User: This site on a tetratricopeptide repeat protein from Actinomycetes mixes exposed hydrophobic side chains with charges and histidines. How can an antibody Fv cover the greasy parts while satisfying the polar ones?

Target: MPTIYSATPVCSWRADLARAIPLYEATLSDFERVLGADHPHTLTCRNNLAYAYETAGDLGRAIPLFEATLAERERVLGPDHPSTLTSRNNLACAYRAAGDLSRAIPLYEATVSDCERVLGLHHPTTQVVQENLKAAIRRTQPGQRGRVDG

Starting Fv: VH: EVQLQQSGPGLVKPSQTLSLTCAISGDSTSGGIVLWNWIRQSPSRGLEWLGRTDYDDKWYNDYAVSVKSRITINPDTSKNQFSLQLNSVTPEDTAVYYCARTVFRLIGFSLKLSEAVWGQGTMVTVSS VL: QAVVTQPASVSGSPGQSITISCTGTSSDVRYFNYVSWYQQHPGKAPKLIIYEVSKRPSGISYRFSGSKSGNTASLTISGLQAEDEANYYCSSNDNLKSFGGGTKVTVL

Modelled complex:
């Protein structure tokens, strides 16, 4: 079934988000209708819509969708499943984009640890999460005036 | 062309388990999302969806709330079949039972029904 | 069970056109973009004759047509023939989870 690879429409949507987001919303509604809210295909559609919202700068809609997707993937697939680990990274990225480093950094740290254990140090996903963590840590440093303690 | 052939007993005693099988023949390759459904029909309830199973890396089930505590749908890939078990039956479970295969395809941004094939039906009477 | 209602029966003479209504009790008209219709002859399984309101599967006669307006979908059978005598079920959705009570079509 090319359904997983039929998420190709999502890959092409970044170029015109104002027109694409309503189509993504309709697609998600169709998957919810046919497969239900908890089905892996529906969760993939929800994740892709959340990513579209994030890319458009609408973190108010993106973050709840990433949180819901993570919760359902944890329940259905378990905390160590690669899709669940990807959802944890995506949520952390959304928190970072919102400037919420107090939530982003601990989530990245836990996710790096689990990716290293489950996927290995050299796995591309592990390396992506490591780089994301490094980027988040750097944002805590340069934005503060006057280094006093030390 | 896909065909569905049902089998199973037509008489079941109250409190026992109703068990039916749907055998699949013909080319089942679809390129879409395939749902394997059970539906029943009685004069008092009309057509009533009971549940389905579908495959995506593993088998997933979705069951109607009215029967969720009593129903199990099991695929058997080695026999190219899927089955219905309904536990603790009462005379209100008397109906014609149908299996059905539906296929949905993502066309553009819409998930659309492309195929629907039903089995021949099995009359099941629940009586002592 | 079904959120939609249908007339219990409709009759017509050979060659006439008849229309069967399917009216939703929900205010959410989005579900009526996926209305489907099934024909069932006595002792047979239901057969899909219309999907997505107005589309016909391969092998279904052009005499069967579908439409909608708001929360009401309609199946029209033109050129009524004896073999059209059957029960007709609408569903507000194409996922098999929701069916109307059915309409008996009698050919006089």
């Amino acid at each position: 079934m090319p359904t997983i690879y039929s998420a190709t429409p999502v890959c092409s949507w970044r170029a015109d988000l104002a027109r694409a987001i309503p189509l993504y919303e309709a697609t998600l509604s169709d998957f919810e209708r046919v497969l239900g809210a908890d089905h892996p295909h529906t969760l993939t559609c929800r994740n892709n819509l959340a990513y579209a919202y994030e890319t458009a700068g609408d973190l108010g809609r993106a973050i709840p969708l990433f949180e819901a997707t993570l919760a359902e993937r944890e329940r259905v697939l378990g905390p160590d499943h690669p899709s669940t680990l990807t959802s944890r990274n995506n949520l952390a990225c959304a928190y970072r984009a919102a400037g919420d480093l107090s939530r982003a950094i601990p989530l990245y740290e836990a996710t790096v640890s689990d990716c290293e254990r489950v996927l290995g140090l050299h796995h591309p996903t592990t390396q992506v999460v490591q780089e994301n963590l490094k980027a988040a840590i750097r944002r805590t440093q340069p934005g503060q005036r006057g280094r006093v303690d030390g | 062309e896909v065909q569905l052939q049902q089998s199973g007993p037509g008489l079941v005693k109250p409190s026992q388990t109703l068990s039916l099988t749907c055998a699949i023949s013909g080319d089942s390759t679809s390129g879409g999302i395939v749902l394997w459904n059970w539906i029943r029909q009685s004069p008092s309830r009309g057509l009533e969806w009971l549940g389905r199973t579908d495959y995506d890396d593993k088998w997933y089930n979705d069951y109607a709330v009215s029967v969720k505590s009593r129903i199990t749908i099991n695929p058997d890939t080695s026999k190219n079949q899927f089955s219905l078990q309904l536990n603790s039956v009462t005379p209100e479970d008397t109906a014609v039972y149908y299996c059905a295969r539906t296929v949905f395809r993502l066309i553009g941004f819409s998930l659309k029904l492309s195929e629907a094939v039903w089995g021949q039906g099995t009359m099941v009477t629940v009586s002592s | 069970q079904a959120v939609v209602t249908q007339p219990a029966s409709v009759s017509g003479s050979p060659g006439q056109s008849i229309t069967i209504s399917c009216t939703g009790t929900s205010s959410d008209v989005r579900y009526f973009n996926y209305v489907s219709w099934y024909q069932q002859h006595p002792g047979k399984a239901p057969k899909l004759i219309i999907y997505e309101v107005s589309k016909r599967p391969s092998g279904i006669s052009y005499r069967f047509s579908g439409s909608k307006s708001g929360n009401t979908a309609s199946l029209t059978i033109s050129g009524l023939q004896a073999e059209d005598e059957a029960n007709y079920y609408c569903s507000s959705n194409d996922n098999l989870k929701s069916f109307g009570g059915g309409t008996k079509v009698t050919v006089l």

Advisor: Each mutant can be compared with the template, the best design so far. All structures here come from a model, and binding effects are predicted from them, not measured. Numbering runs sequentially along each chain.

User: What does heavy-chain S110E with light-chain R30K do?

Advisor: Predicted binding is about unchanged. Heavy-chain residue 110 only grazes target D30 as either serine or glutamate, and the new light-chain lysine just brushes target S29.

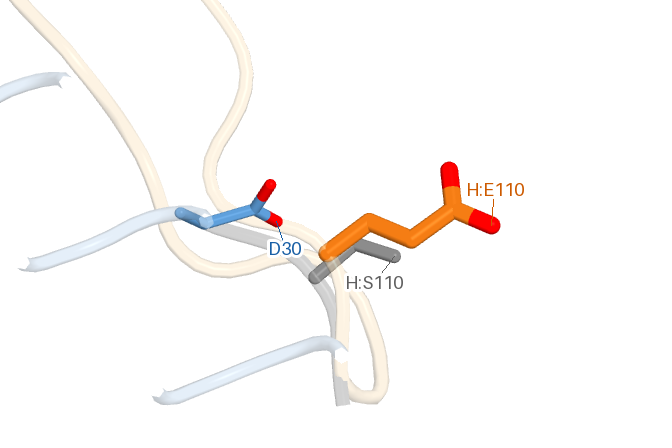
Heavy-chain S110E beside target D30, with the old side chain gray, the new one orange and the target blue. Throughout, dashed lines are the polar contacts of just the one model drawn; the description keeps to bonds found in a majority of the models.

User: And heavy-chain F109S with light-chain N95E?

Advisor: A large predicted loss. In the template, heavy-chain F109 rests against target W13 and L23, and light-chain N95 hydrogen-bonds to the target R33 backbone. The mutant cannot be placed reliably, so lost hydrophobic packing is only a possible cause.

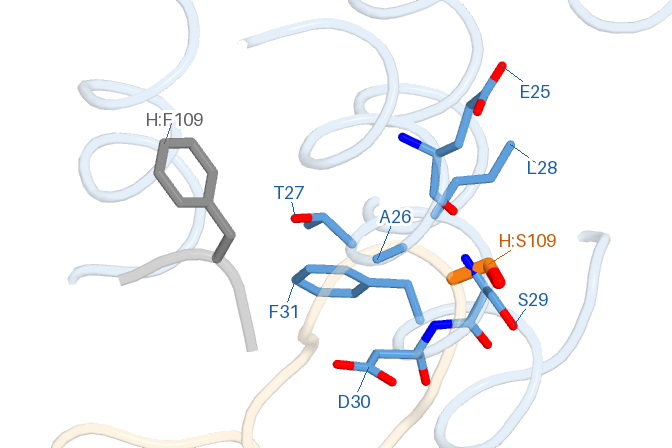
Heavy-chain F109S laid onto the template's pose, near target T27 and D30.

User: Heavy-chain D54Q/F104L?

Advisor: This mutant is far less likely to bind, by the model. The aspartate hydrogen-bonds to target H39 and the phenylalanine covers target V34. Either replacement may fit poorly, but the new pose is uncertain.

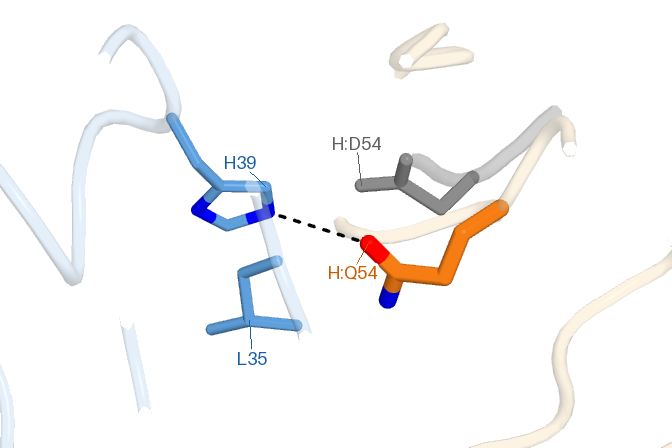
Heavy-chain D54Q with target L35 and H39.

User: Heavy-chain S28P/D57E?

Advisor: A predicted gain, making this the template. Neither original residue has a steady target contact. The longer glutamate reaches target H81 for a hydrogen bond, while proline skims target T3. Extra reach may help, although the pose also shifts and heavy-chain D56 loses its hydrogen bond to target H41.

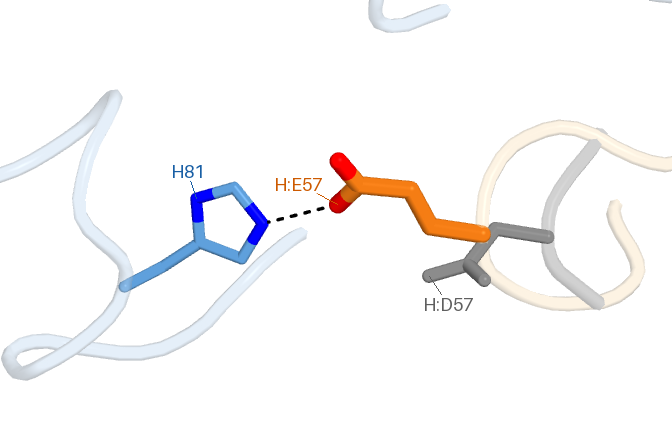
Heavy-chain D57E with target H81.

User: What about heavy-chain D56Y with light-chain D94P?

Advisor: The prediction stays level, and the template is kept. Tyrosine adds target P40 to the existing H41 contact, but proline gives up the salt bridge to target R33. The effects may cancel.

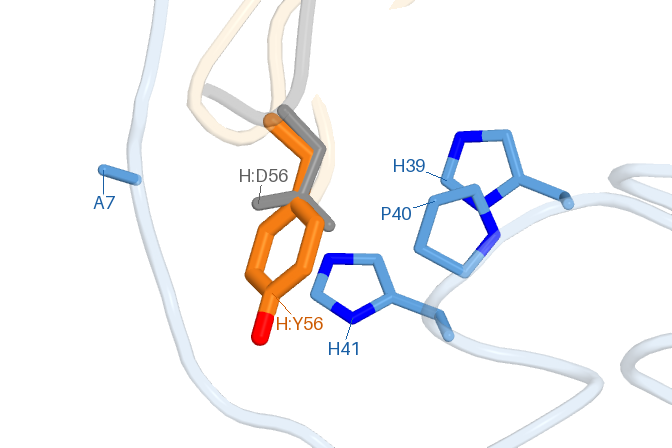
Heavy-chain D56Y with target H39, P40 and H41.

User: Heavy-chain I33E/F109R with light-chain N93V?

Advisor: Binding becomes much less likely, by the model. In the template, the isoleucine contacts target F31, L35 and H41, the phenylalanine target L23, and the asparagine target R33. Burying charges against hydrophobic surface is plausibly costly, though no dependable pose shows it.

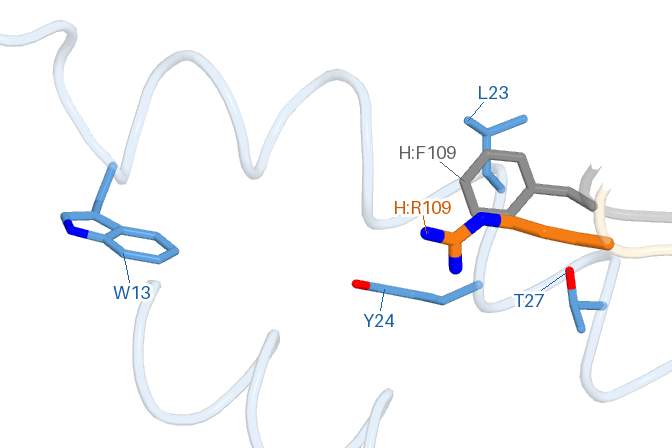
Heavy-chain F109R with target W13, L23, Y24 and T27.

User: Heavy-chain V34M/L111M?

Advisor: That is a predicted loss. Heavy-chain M111 keeps leucine's contacts, and heavy-chain M34 newly reaches target I4, Y5 and S6. However, neighbouring heavy-chain I33 leaves target F31 and H41, so the additions may displace more useful packing.

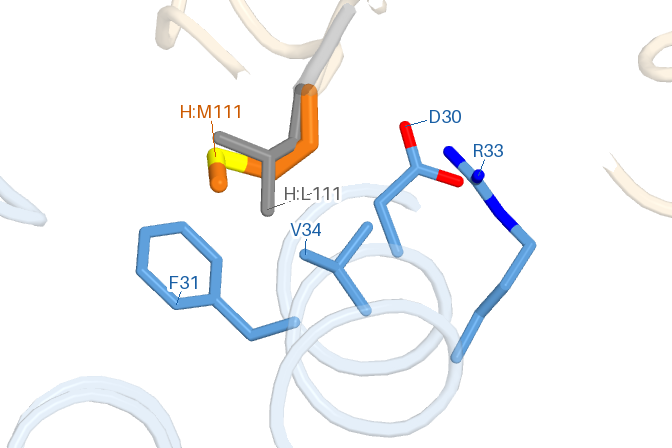
Heavy-chain L111M with target D30, F31, R33 and V34.

User: Heavy-chain Y60W/S110D?

Advisor: No real change is predicted. Tryptophan extends beyond target H39 and P40 to V76 and L77, but the aspartate sits near negatively charged target D30. The pose moves, and heavy-chain K58 loses its hydrogen bond to the target V76 backbone, perhaps offsetting the wider coverage.

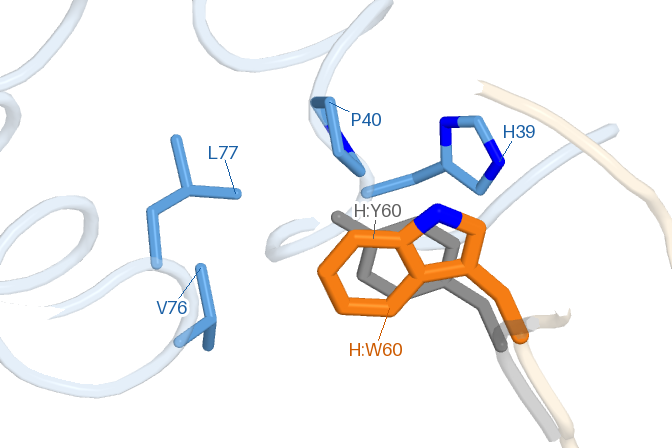
Heavy-chain Y60W with target H39, P40, V76 and L77.

User: How does heavy-chain Y60R/L106F fare?

Advisor: It is about as likely to bind as the template, by the model. Phenylalanine firms up leucine's glancing contacts with target T27 and F31. Arginine keeps target P40 but not H39, and the heavy-chain K58 hydrogen bond disappears again, suggesting another even trade.

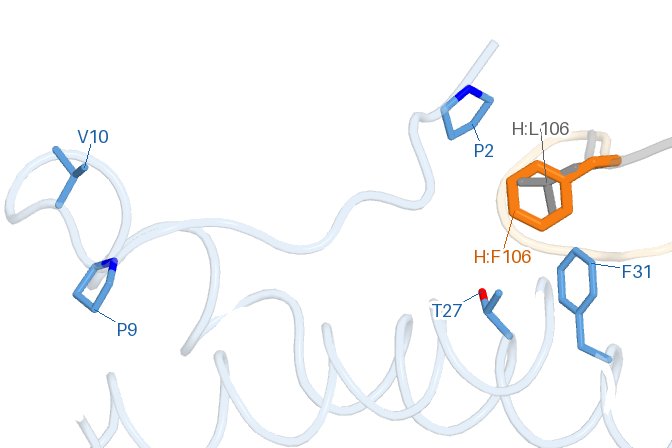
Heavy-chain L106F with target V10, T27 and F31.

User: Heavy-chain D56Y/R105K?

Advisor: This mutant is more likely to bind, by the model, and becomes the template. In a shifted pose, tyrosine again spans target P40 and H41, offering more surface than aspartate. Neither residue at heavy-chain 105 steadily touches the target. Keeping light-chain D94 this time may let tyrosine's benefit show, though the lysine could contribute indirectly.

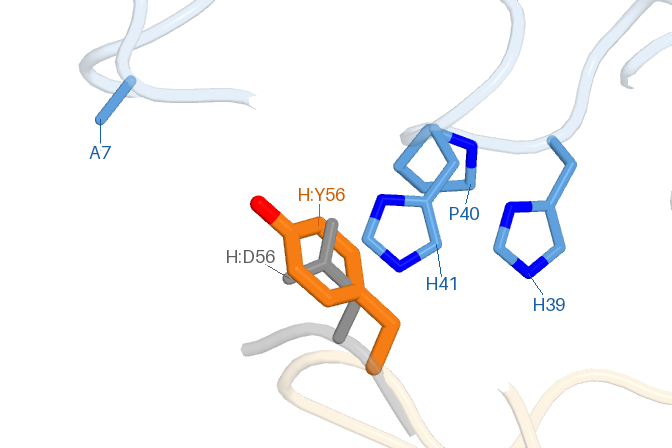
Heavy-chain D56Y near target A7, H39, P40 and H41.

User: Heavy-chain F109K with light-chain Y34K?

Advisor: The pair brings a predicted loss. Heavy-chain K109 touches target L23 and A26 but loses the Y24 packing and the hydrogen bond to target T27. Light-chain K34 gives up a hydrogen bond to target D30 and puts positive charge beside target R33. The pose also shifts, taking heavy-chain R52 off target L35.

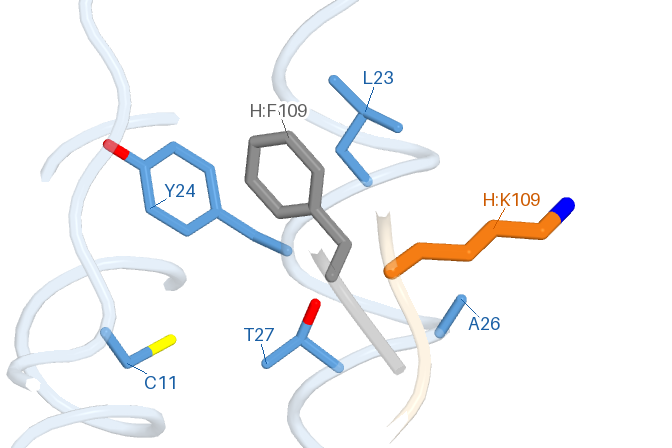
Heavy-chain F109K with target L23, Y24, A26 and T27.

User: Heavy-chain Y60S with light-chain Y31L/Y34K?

Advisor: A predicted gain, and all three mutations enter the template. Their own contacts do not explain it: serine largely releases target H39 and P40, light-chain residue 31 remains without a steady contact, and lysine again sits by target R33. The benefit may lie nearby, where heavy-chain D54 now packs against target H39 and heavy-chain Y56 hydrogen-bonds to target T44, although heavy-chain E57 loses its bond to target H81.

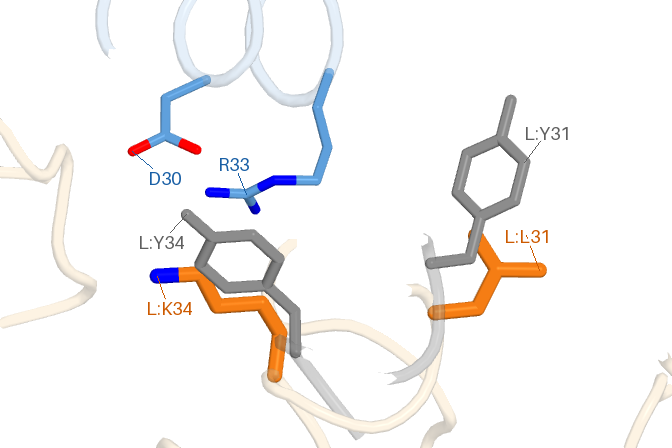
Light-chain Y31L/Y34K with target D30 and R33.

User: Heavy-chain R52Y/K58Q/F109L?

Advisor: The predicted loss is large. Replacing arginine and lysine removes hydrogen bonds to the target backbone at L35 and V76, and leucine holds target L23 but not Y24. With the pose moving too, no single mutation can be blamed.

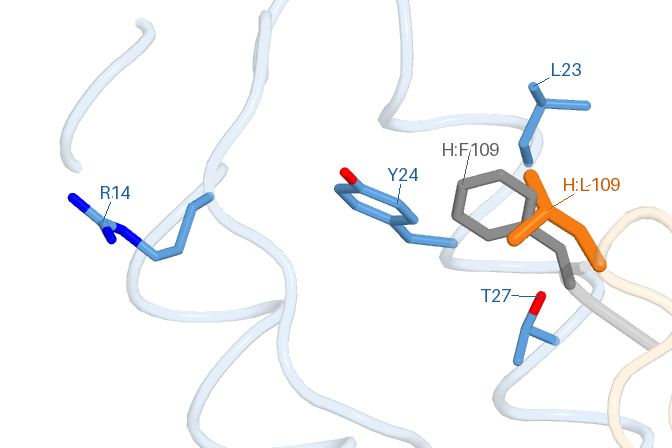
Heavy-chain F109L with target L23, Y24 and T27.

User: And heavy-chain R52A/F109Y/L111A?

Advisor: Far less likely to bind, by the model. Tyrosine preserves phenylalanine's contacts, which points toward the alanines. Heavy-chain A52 no longer reaches target L35, and heavy-chain A111 loses packing against target D30 and V34, along with its backbone hydrogen bond to target R33.

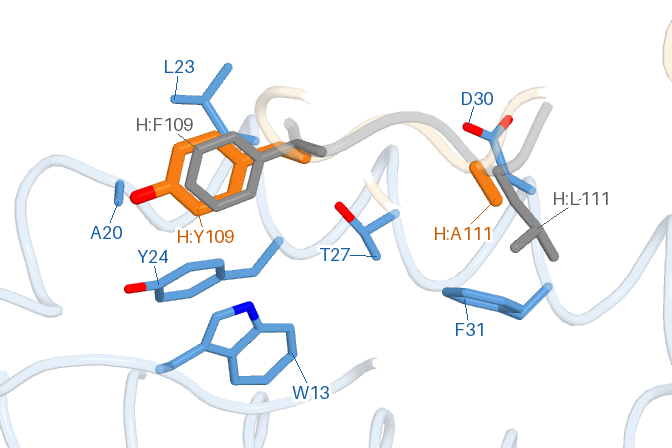
Heavy-chain F109Y/L111A with target L23, Y24, T27, D30 and F31.

User: Heavy-chain S60Y/F109Q?

Advisor: This gives a large predicted loss. Glutamine trades target L23 and Y24 for W13. The restored tyrosine regains target H39 and P40, but the pose shifts and heavy-chain Y56 leaves target T44. Either rearrangement could matter.

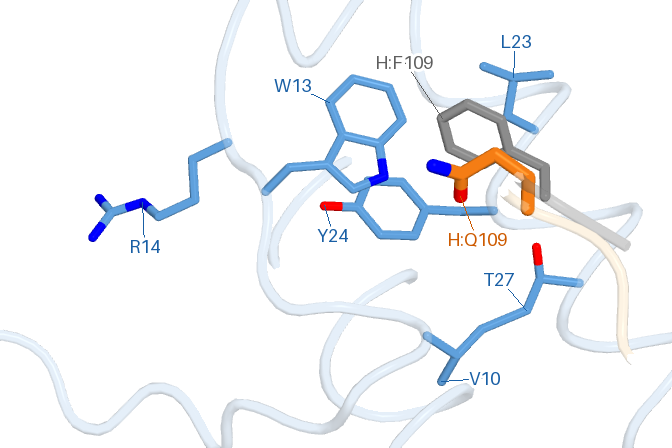
Heavy-chain F109Q with target W13, L23, Y24 and T27.

User: Heavy-chain D54T/L111R?

Advisor: By the model, binding is much less likely. Threonine may miss aspartate's hydrogen bond to target H39, while arginine brings charge where leucine nestles against target F31 and V34, beside R33. Both ideas are tentative without a trustworthy pose.

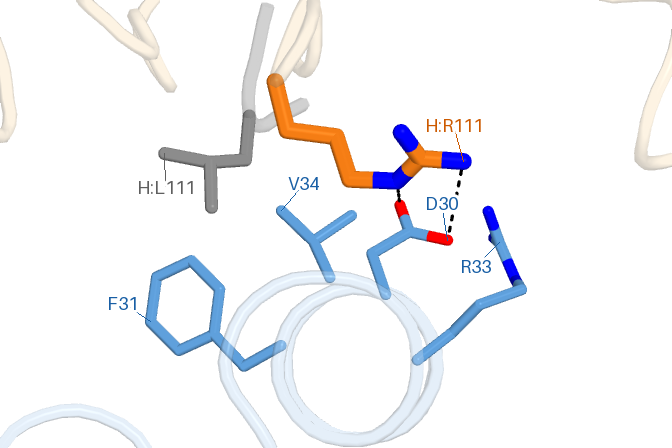
Heavy-chain L111R with target D30, F31, R33 and V34.

User: What about heavy-chain R52M/Y56L/E57P?

Advisor: A steep predicted loss. Methionine still touches target L35 and leucine target H41, but neither side chain can form the former hydrogen bonds to target L35 and T44. Proline drops glutamate's contacts with target L77, H81 and S83. Packing alone appears insufficient in this loop.

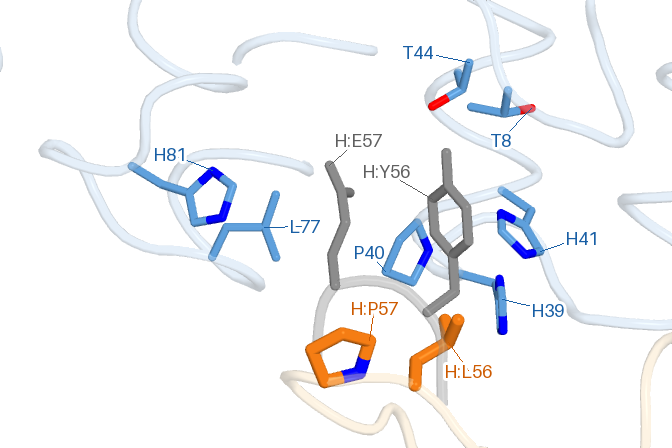
Heavy-chain Y56L/E57P with target H41, T44, L77 and H81.

User: Which design comes out best overall?

Advisor: The one carrying heavy-chain S28P/D56Y/D57E/Y60S/R105K and light-chain Y31L/Y34K. By the model, it is far more likely to bind than the starting Fv, and its interface is confidently predicted.

Final Fv: VH: EVQLQQSGPGLVKPSQTLSLTCAISGDPTSGGIVLWNWIRQSPSRGLEWLGRTDYYEKWSNDYAVSVKSRITINPDTSKNQFSLQLNSVTPEDTAVYYCARTVFKLIGFSLKLSEAVWGQGTMVTVSS VL: QAVVTQPASVSGSPGQSITISCTGTSSDVRLFNKVSWYQQHPGKAPKLIIYEVSKRPSGISYRFSGSKSGNTASLTISGLQAEDEANYYCSSNDNLKSFGGGTKVTVL

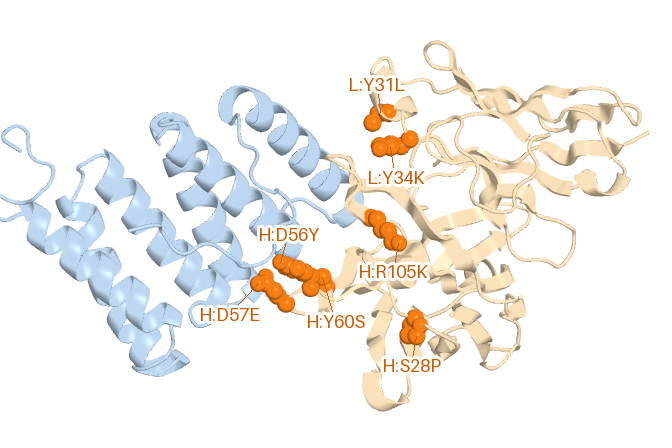
The final complex, target pale blue and binder pale orange, with side chains that differ from the start as orange spheres.

User: So what does this target want from a binder?

Advisor: No mutation appears alone, so preferences at each position are inferred. The predictions favor hydrophobic heavy-chain residues along the target's helical face. In CDR-H3, that means an aromatic at 109 against target L23 and Y24, leucine at 111 against target F31 and V34, and phenylalanine at 104 on target V34. Heavy-chain I33 covers target F31, L35 and H41.

In heavy-chain CDR-H2, they favor side chains that both pack and hydrogen-bond: R52 to the target L35 backbone, D54 to target H39, Y56 to target T44, E57 to target S83 and K58 to the target V76 backbone. Light-chain D94 supplies a counter-charge for target R33, whose backbone pairs with light-chain N95. Heavy-chain 60 and 110 appear more tolerant.

The predictions disfavor designs with charged or small polar residues at the hydrophobic positions, a truncated heavy-chain 111, or CDR-H2 stripped of its hydrogen-bonding groups, even when new contacts form elsewhere.